User: The target is shikimate kinase from Alphaproteobacteria: MKKRIVLIGMMGCGKTTIGRHLSNILELDLIDSDKLIEKDCNKKISTIFKDYGEEYFRKKEEKVILNTIKKNKNSYVLALGGGSFLNKKIQKIILDNTISFWLNTNLNLIYKRCKKSKNRPLLNKDNNNDLKKTIRNLSKIRNPEYSKANFKIDANESPEKICKKILLKIKDIN

The starting binder is a 75-residue minibinder: MSDEERRRALRRAFRNFRRALDAALEGDDSELSEALRELLRAIGNLNPEQSGFADHLLRYALEQVDEVEEREKRQ

Predicted structure:
């Protein structure tokens, strides 16, 4: 049976890391939607925003993701870029055609991963507080939509343990 | 605040961040922290329909600050 597995969640929740582990275990291709968008545009996403704006990016994102799911009849793991699941057309095609997993990560851990480095003089105390608040506000907006995924996975452990949880859910479907 | 006001505030904050970033890469990082702060607040004020790209903007901003700090260490 063909398995199309989609990982969704906030930036910093580990979609690419978990996707890589899971795709290796299952011997499936790993697809990263952000990389597909960059390849299609031959530009970094930041450049797409600068040159063409957010509306252009959102239309391109929608086209690339919908076409990928419609055209690719094989099994794969898809790491879905940050806010893509909020697009109702993307959400519908994922829910209709794939097995979706929300990687639910504690906001404090997301914040630490977004910082990457503890030694950032330009990211002072006020900026750190604003970063925390921004992450919290984004999570409030997104969690109701992420909760529509087929499965919610507590993603605060090692990649190996998280993958075991996902594999158990996949087994139960079969 | 209306959705158009949120969009304008974000565009202004992004423009100001890009200007402060250019100055910092030329050696004057005095405005970069405040510009980053304004951008972070503008991203955090987005409504659901506007928030789809917020992850990419946030990642971009933090990566650019990292690049400035790495460049300053090499100098």
């Amino acid at each position: 049976m063909k398995k199309r597995i989609v990982l969704i969640g906030m930036m910093g929740c580990g979609k690419t890391t978990i996707g890589r582990h899971l795709s290796n275990i299952l011997e499936l291709d790993l697809i990263d939607s952000d990389k597909l968008i960059e390849k299609d545009c031959n530009k970094k996403i930041s450049t797409i925003f600068k040159d063409y704006g957010e509306e252009y990016f959102r239309k391109k994102e929608e086209k690339v993701i919908l076409n990928t799911i419609k055209k690719n009849k094989n099994s794969y793991v898809l790491a879905l870029g940050g806010g893509s699941f909020l697009n109702k057309k993307i959400q519908k095609i994922i829910l209709d055609n794939t097995i979706s997993f929300w990687l639910n990560t504690n906001l404090n851990l997301i914040y630490k991963r977004c910082k990457k480095s503890k030694n950032r003089p330009l990211l002072n105390k006020d900026n750190n507080n604003d970063l925390k608040k921004t992450i919290r506000n984004l999570s409030k907006i997104r969690n109701p939509e992420y909760s529509k995924a087929n499965f919610k996975i507590d993603a605060n452990e090692s990649p190996e343990k998280i993958c075991k949880k996902i594999l158990l859910k996949i087994k139960d479907i079969n | 605040m209306s959705d158009e006001e949120r969009r304008r505030a974000l565009r202004r904050a992004f423009r100001n961040f890009r200007r402060a970033l250019d100055a910092a890469l030329e050696g004057d990082d005095s405005e970069l922290s405040e510009a980053l702060r304004e951008l972070l607040r503008a991203i955090g004020n987005l409504n659901p329909e506007q928030s789809g790209f917020a992850d990419h903007l946030l990642r971009y901003a933090l990566e650019q600050v990292d690049e400035v700090e790495e460049r300053e260490k090499r100098q």

Where does the binder sit?

Advisor: Its third helix lies across target M11, F49, F57, L138 and the loop around L122. Its second helix meets the target from D126 to N137, and its first reaches K50 and E54. The structures are computed, and every change in binding is a prediction rather than a measurement.

User: The first round is R37I. Binder R37, in helix 2, forms salt bridges with target D126 and D130 and a backbone hydrogen bond with N127. Is predicted binding better or worse than at the start?

Advisor: Worse. Isoleucine only grazes target D130, and binder S33 loses its backbone hydrogen bond with N127. A nonpolar side chain probably suits this acidic patch poorly.

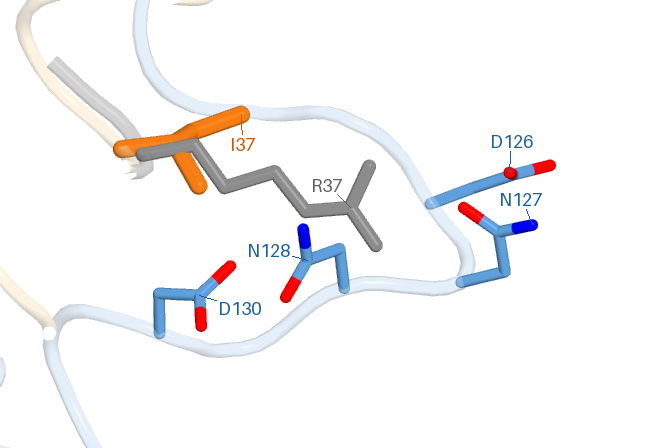
R37I beside target D126, N127 and D130, with the old side chain gray, the new one orange and target residues blue. These views use one predicted model apiece and draw its polar contacts as dashes; only those that persist from model to model count as bonds in the text.

User: Judge D3A, at a helix 1 position with no steady target contact. Does predicted binding drop?

Advisor: No, it holds about steady. Alanine makes no lasting contact either, so the position seems to matter little. The starting design stays.

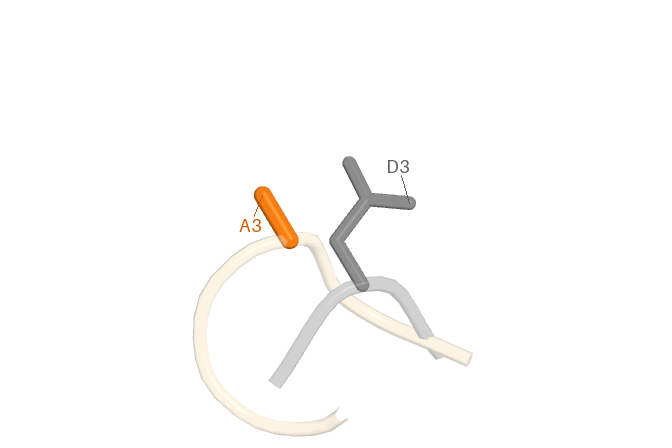
D3A, with no target residue near enough to draw.

User: Binder L58, in helix 3, packs against target M11 and L131. What does L58A do to predicted affinity?

Advisor: It lowers it sharply. Alanine still touches target M11 but no longer reaches L131, probably leaving a hydrophobic space underfilled.

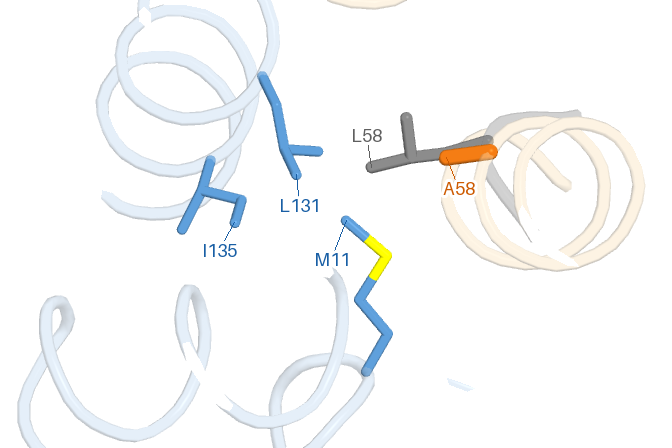
L58A with target M11, L131 and I135.

User: Next is A54D + V68E, both in helix 3. Binder A54 rests against target L138, and V68 against L122. Better or worse?

Advisor: Far worse, by prediction. The aspartate loses target L138 and only brushes R142, while the glutamate still lies against L122. Putting charges beside leucines may be costly, but either mutation could be responsible.

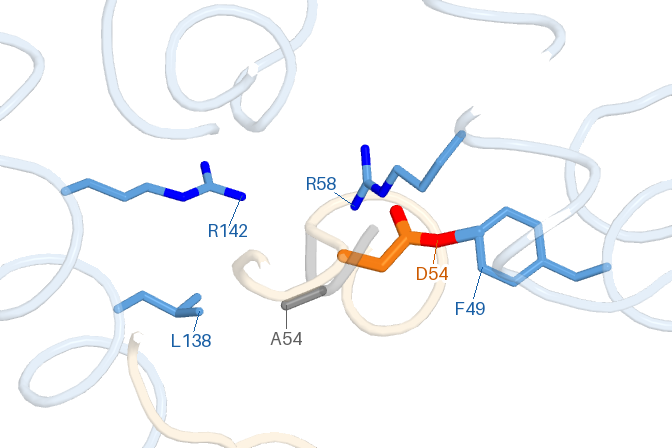
A54D with target F49, R58, L138 and R142.

User: Consider F53N + D55E, in helix 3. Binder F53 packs against target F49, E54 and F57. Binder D55 touches M11 and G82, hydrogen-bonds to the M11 backbone and pairs with R142. Does predicted binding drop?

Advisor: Yes, it drops. Those contacts survive, the asparagine adds a hydrogen bond to target E54, and the glutamate adds a salt bridge to K15. The contacts don't explain the loss, though a polar group beside the target's phenylalanines might contribute.

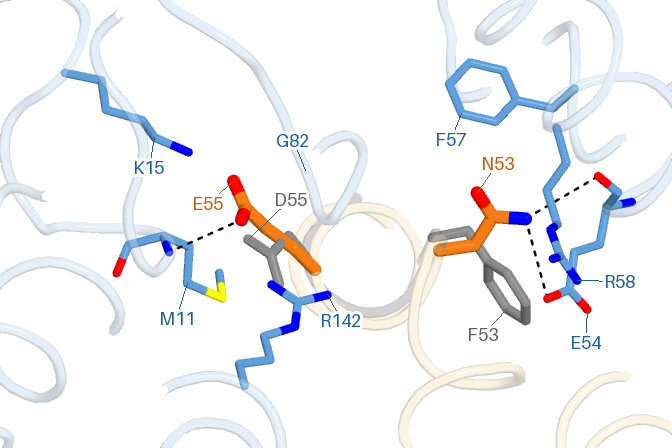
F53N + D55E with target M11, K15, E54, F57, R58 and R142.

User: Binder R7, in helix 1, forms a salt bridge with target E54, and V65, in helix 3, packs against L122. How does R7V + V65P affect predicted affinity?

Advisor: It lowers it greatly. Neither new residue keeps a steady target contact. Proline also lacks the backbone NH a helix needs, so it may distort helix 3, but its effect can't be separated from the lost salt bridge.

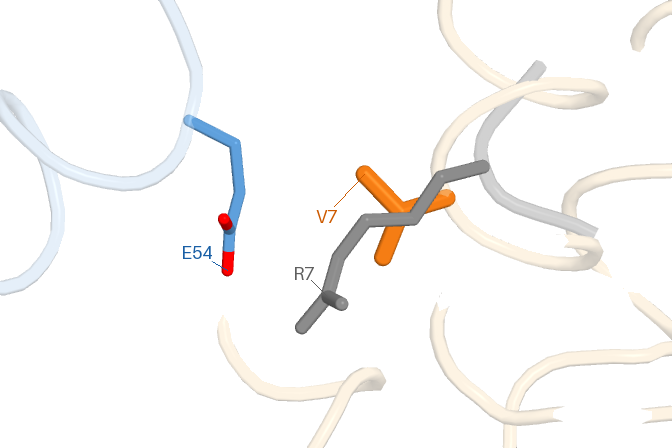
R7V with target E54.

User: Binder L36, in helix 2, lies against target N127. Does L36F leave binding better or worse?

Advisor: Neither; predicted binding is about equal. The ring keeps target N127 and reaches L123, while nearby hydrogen bonds rearrange. There seems to be room for more bulk without any reward, and the starting design remains the best so far.

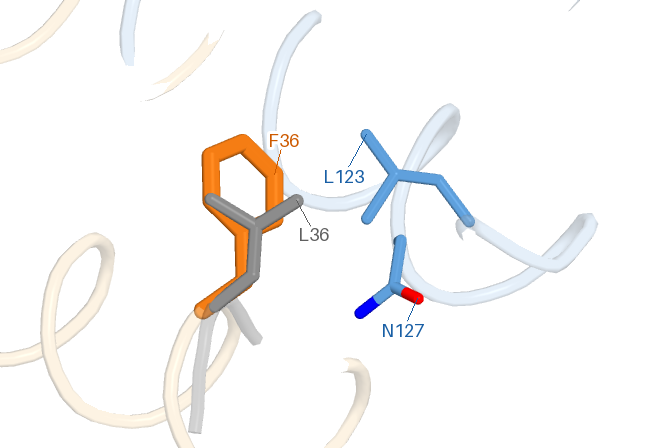
L36F with target L123 and N127.

User: Judge F53V, which replaces the binder ring lying against target F49, E54 and F57. Does predicted binding drop?

Advisor: No, it climbs, and this becomes the best design so far. Valine touches the same target residues, and binder Q50 now meets target E54. A compact hydrophobic side chain may fit more easily here, though the contacts alone don't establish why.

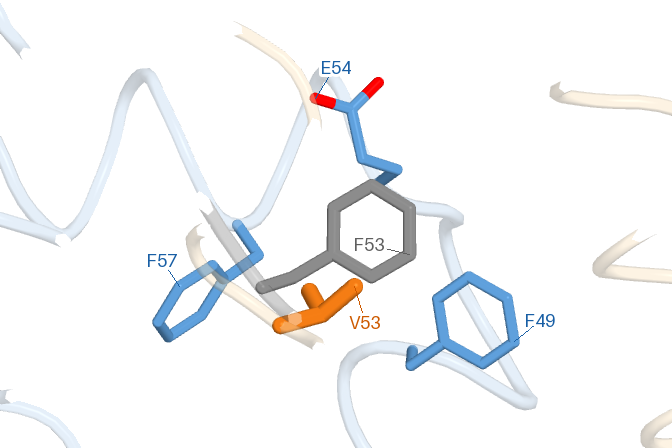
F53V with target F49, E54 and F57.

User: With F53V kept, what does F14W + S51T do to predicted affinity? Binder F14, in helix 1, packs against target F49 and K50. Binder S51, in helix 3, has a backbone hydrogen bond with target R142.

Advisor: It lowers it a great deal. Tryptophan keeps target F49 but loses K50, while threonine retains the hydrogen bond and adds contact with L138. Both are larger than what they replace, so crowding at either position is plausible.

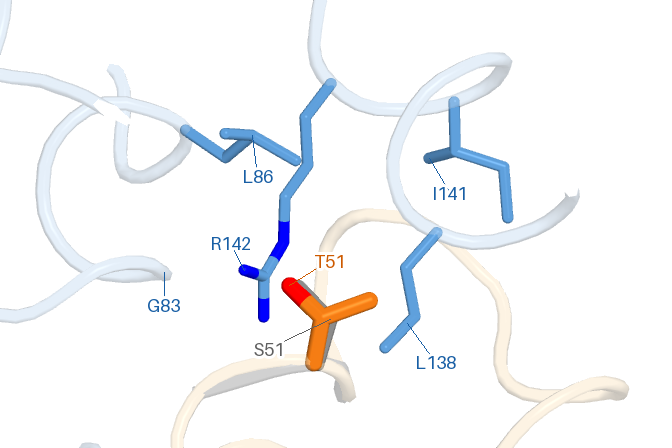
S51T with target G83, L86, L138, I141 and R142.

User: Now D29V + R59M. In the best design so far, binder loop residue D29 has no steady target contact, and R59, in helix 3, touches target M11. Better or worse?

Advisor: Predicted binding is worse. Valine gains contact with target L122, and methionine lies against C114 instead of M11. The new hydrophobic contacts don't account for the decline, and neither mutation is tested alone.

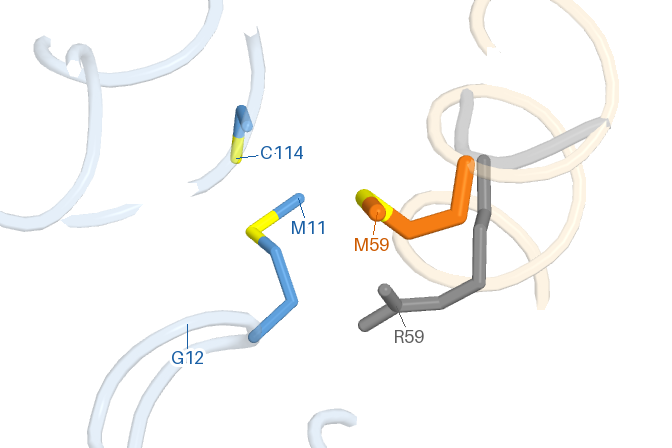
R59M with target M11, G12 and C114.

User: Binder E63, in helix 3, forms a salt bridge with target K116. Does predicted binding drop with E63Q?

Advisor: Yes, it drops. Glutamine is similar in size but uncharged, and makes no steady target contact. That suggests the negative charge is what counts here.

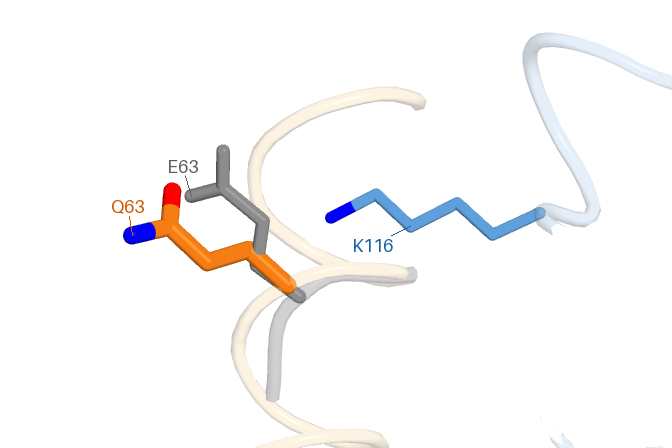
E63Q with target K116.

User: Binder L58 still packs against target M11 and L131. Tell me what L58T does to predicted affinity.

Advisor: It lowers it steeply. Like alanine, threonine keeps target M11 and loses L131. Both results suggest a need for a longer hydrophobic side chain.

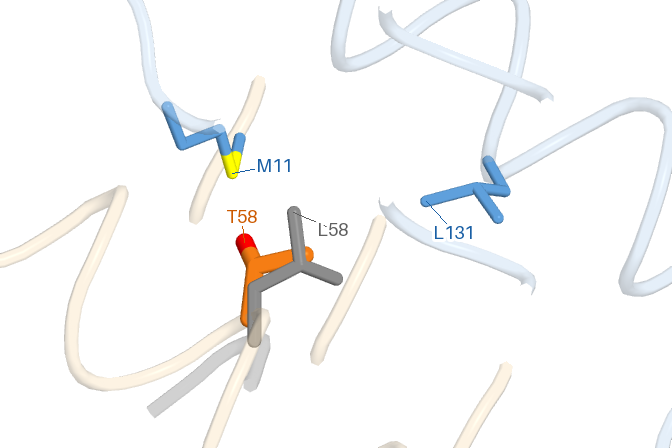
L58T with target M11 and L131.

User: Take R11E + D66G. Binder R11, in helix 1, lies against target F49 and G53, and D66, in helix 3, against K116. Better or worse than the best design so far?

Advisor: Better, as predicted, so both mutations are carried forward with F53V. The glutamate keeps target F49 and hydrogen-bonds to the backbone of target E54. Glycine only skims target R120, but binder L62 gains a backbone hydrogen bond with it. Either change could help by allowing a closer fit. Binder L58 also loses target L131 here, so that particular contact seems dispensable while the leucine remains.

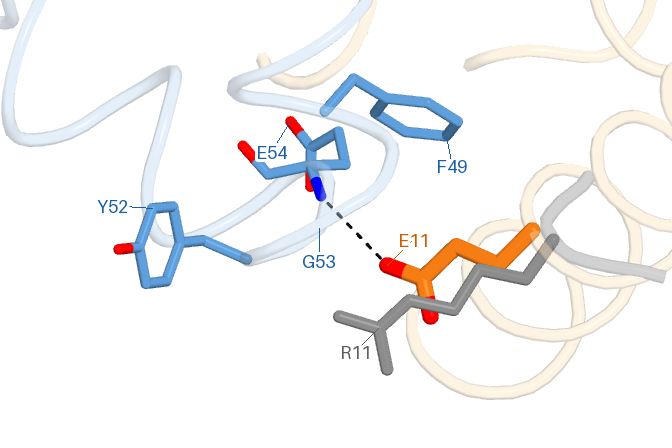
R11E with target F49, Y52, G53 and E54.

User: In this design, binder R37 forms salt bridges with target D126 and D130. Judge R37N: does predicted binding drop?

Advisor: No, it stays about level, and the mutation isn't kept. Asparagine gives up the salt bridges but touches target D126 and hydrogen-bonds to both the backbone and side chain of N127. Given the earlier loss with isoleucine, polarity may matter more here than charge.

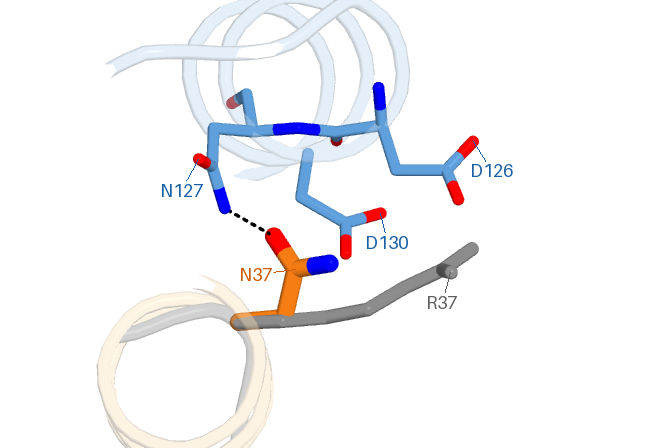
R37N with target D126, N127 and D130.

User: Binder R41, in helix 2, also pairs with target D130. What does R41N do to predicted affinity?

Advisor: It leaves it roughly unchanged, so the best design so far stands. Asparagine makes only glancing contact with target D130 and T134. The salt bridge probably adds little, perhaps because binder R37 already pairs with that aspartate.

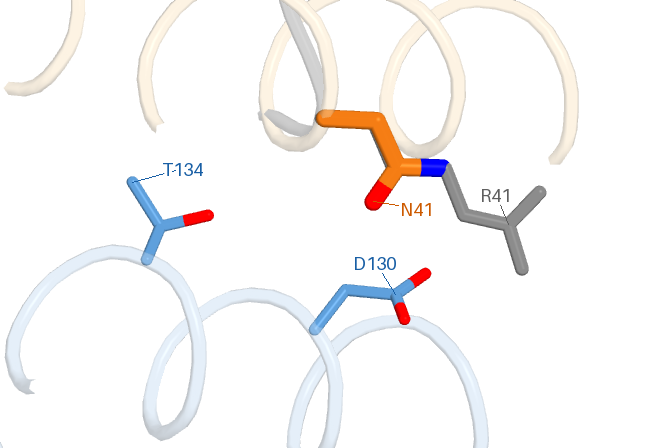
R41N with target D130 and T134.

User: Binder L57, in helix 3, packs against target F49. Is predicted binding better or worse with L57T?

Advisor: Much worse. Threonine hardly reaches target F49. The shorter, more polar side chain probably leaves that ring poorly covered.

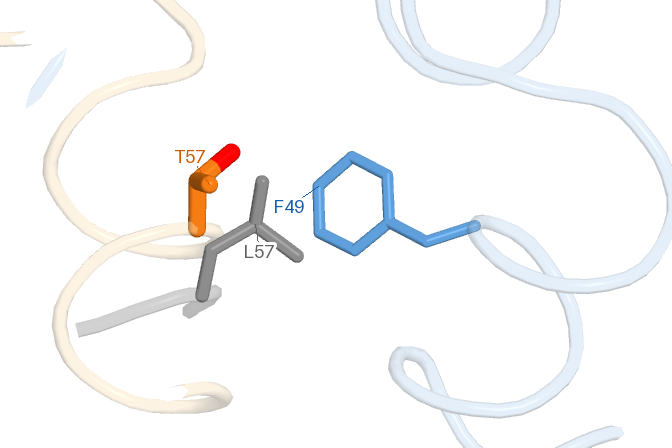
L57T with target F49.

User: Which design is best overall?

Advisor: The one carrying R11E + F53V + D66G. It is predicted to bind far better than the start, with a confidently modelled interface. Its sequence is: MSDEERRRALERAFRNFRRALDAALEGDDSELSEALRELLRAIGNLNPEQSGVADHLLRYALEQVGEVEEREKRQ

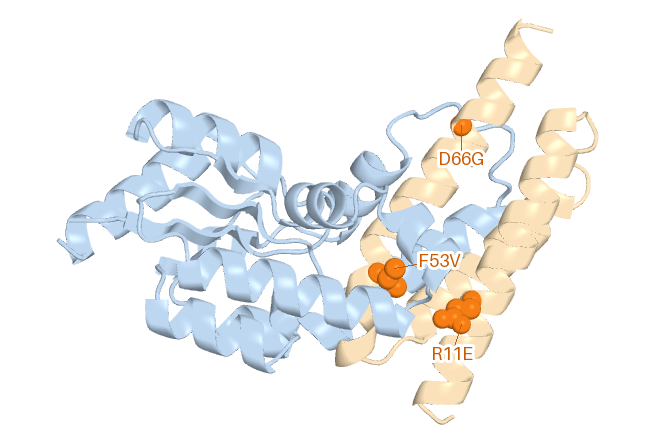
The final complex, with the target pale blue, the binder pale orange and side chains that differ from the start as orange spheres.

User: What does this target want from a binder?

Advisor: The predictions favor a hydrophobic face on helix 3. Binder L57 covers target F49, and L58 packs against M11 and, in the final design, T134; shortening either is very costly. At binder position 53, valine does better than phenylalanine against target F49 and F57.

Around that face, they favor a negative charge at binder position 63 for target K116, and a polar side chain, arginine or asparagine, at 37 for the D126 to D130 patch. Binder E11 and G66 are favored as a pair. Binder D55 against target M11 and R142, and E69 against the R120 loop, also form part of the modelled interface, though neither is tested alone. Binder positions 3, 36 and 41 tolerate the substitutions tried.

The predictions argue against short side chains at binder 57 and 58, isoleucine at 37 and glutamine at 63. With less certainty, since these come from paired mutations, they discourage charges at 54 and 68, extra bulk at 14 and 51, and proline within helix 3.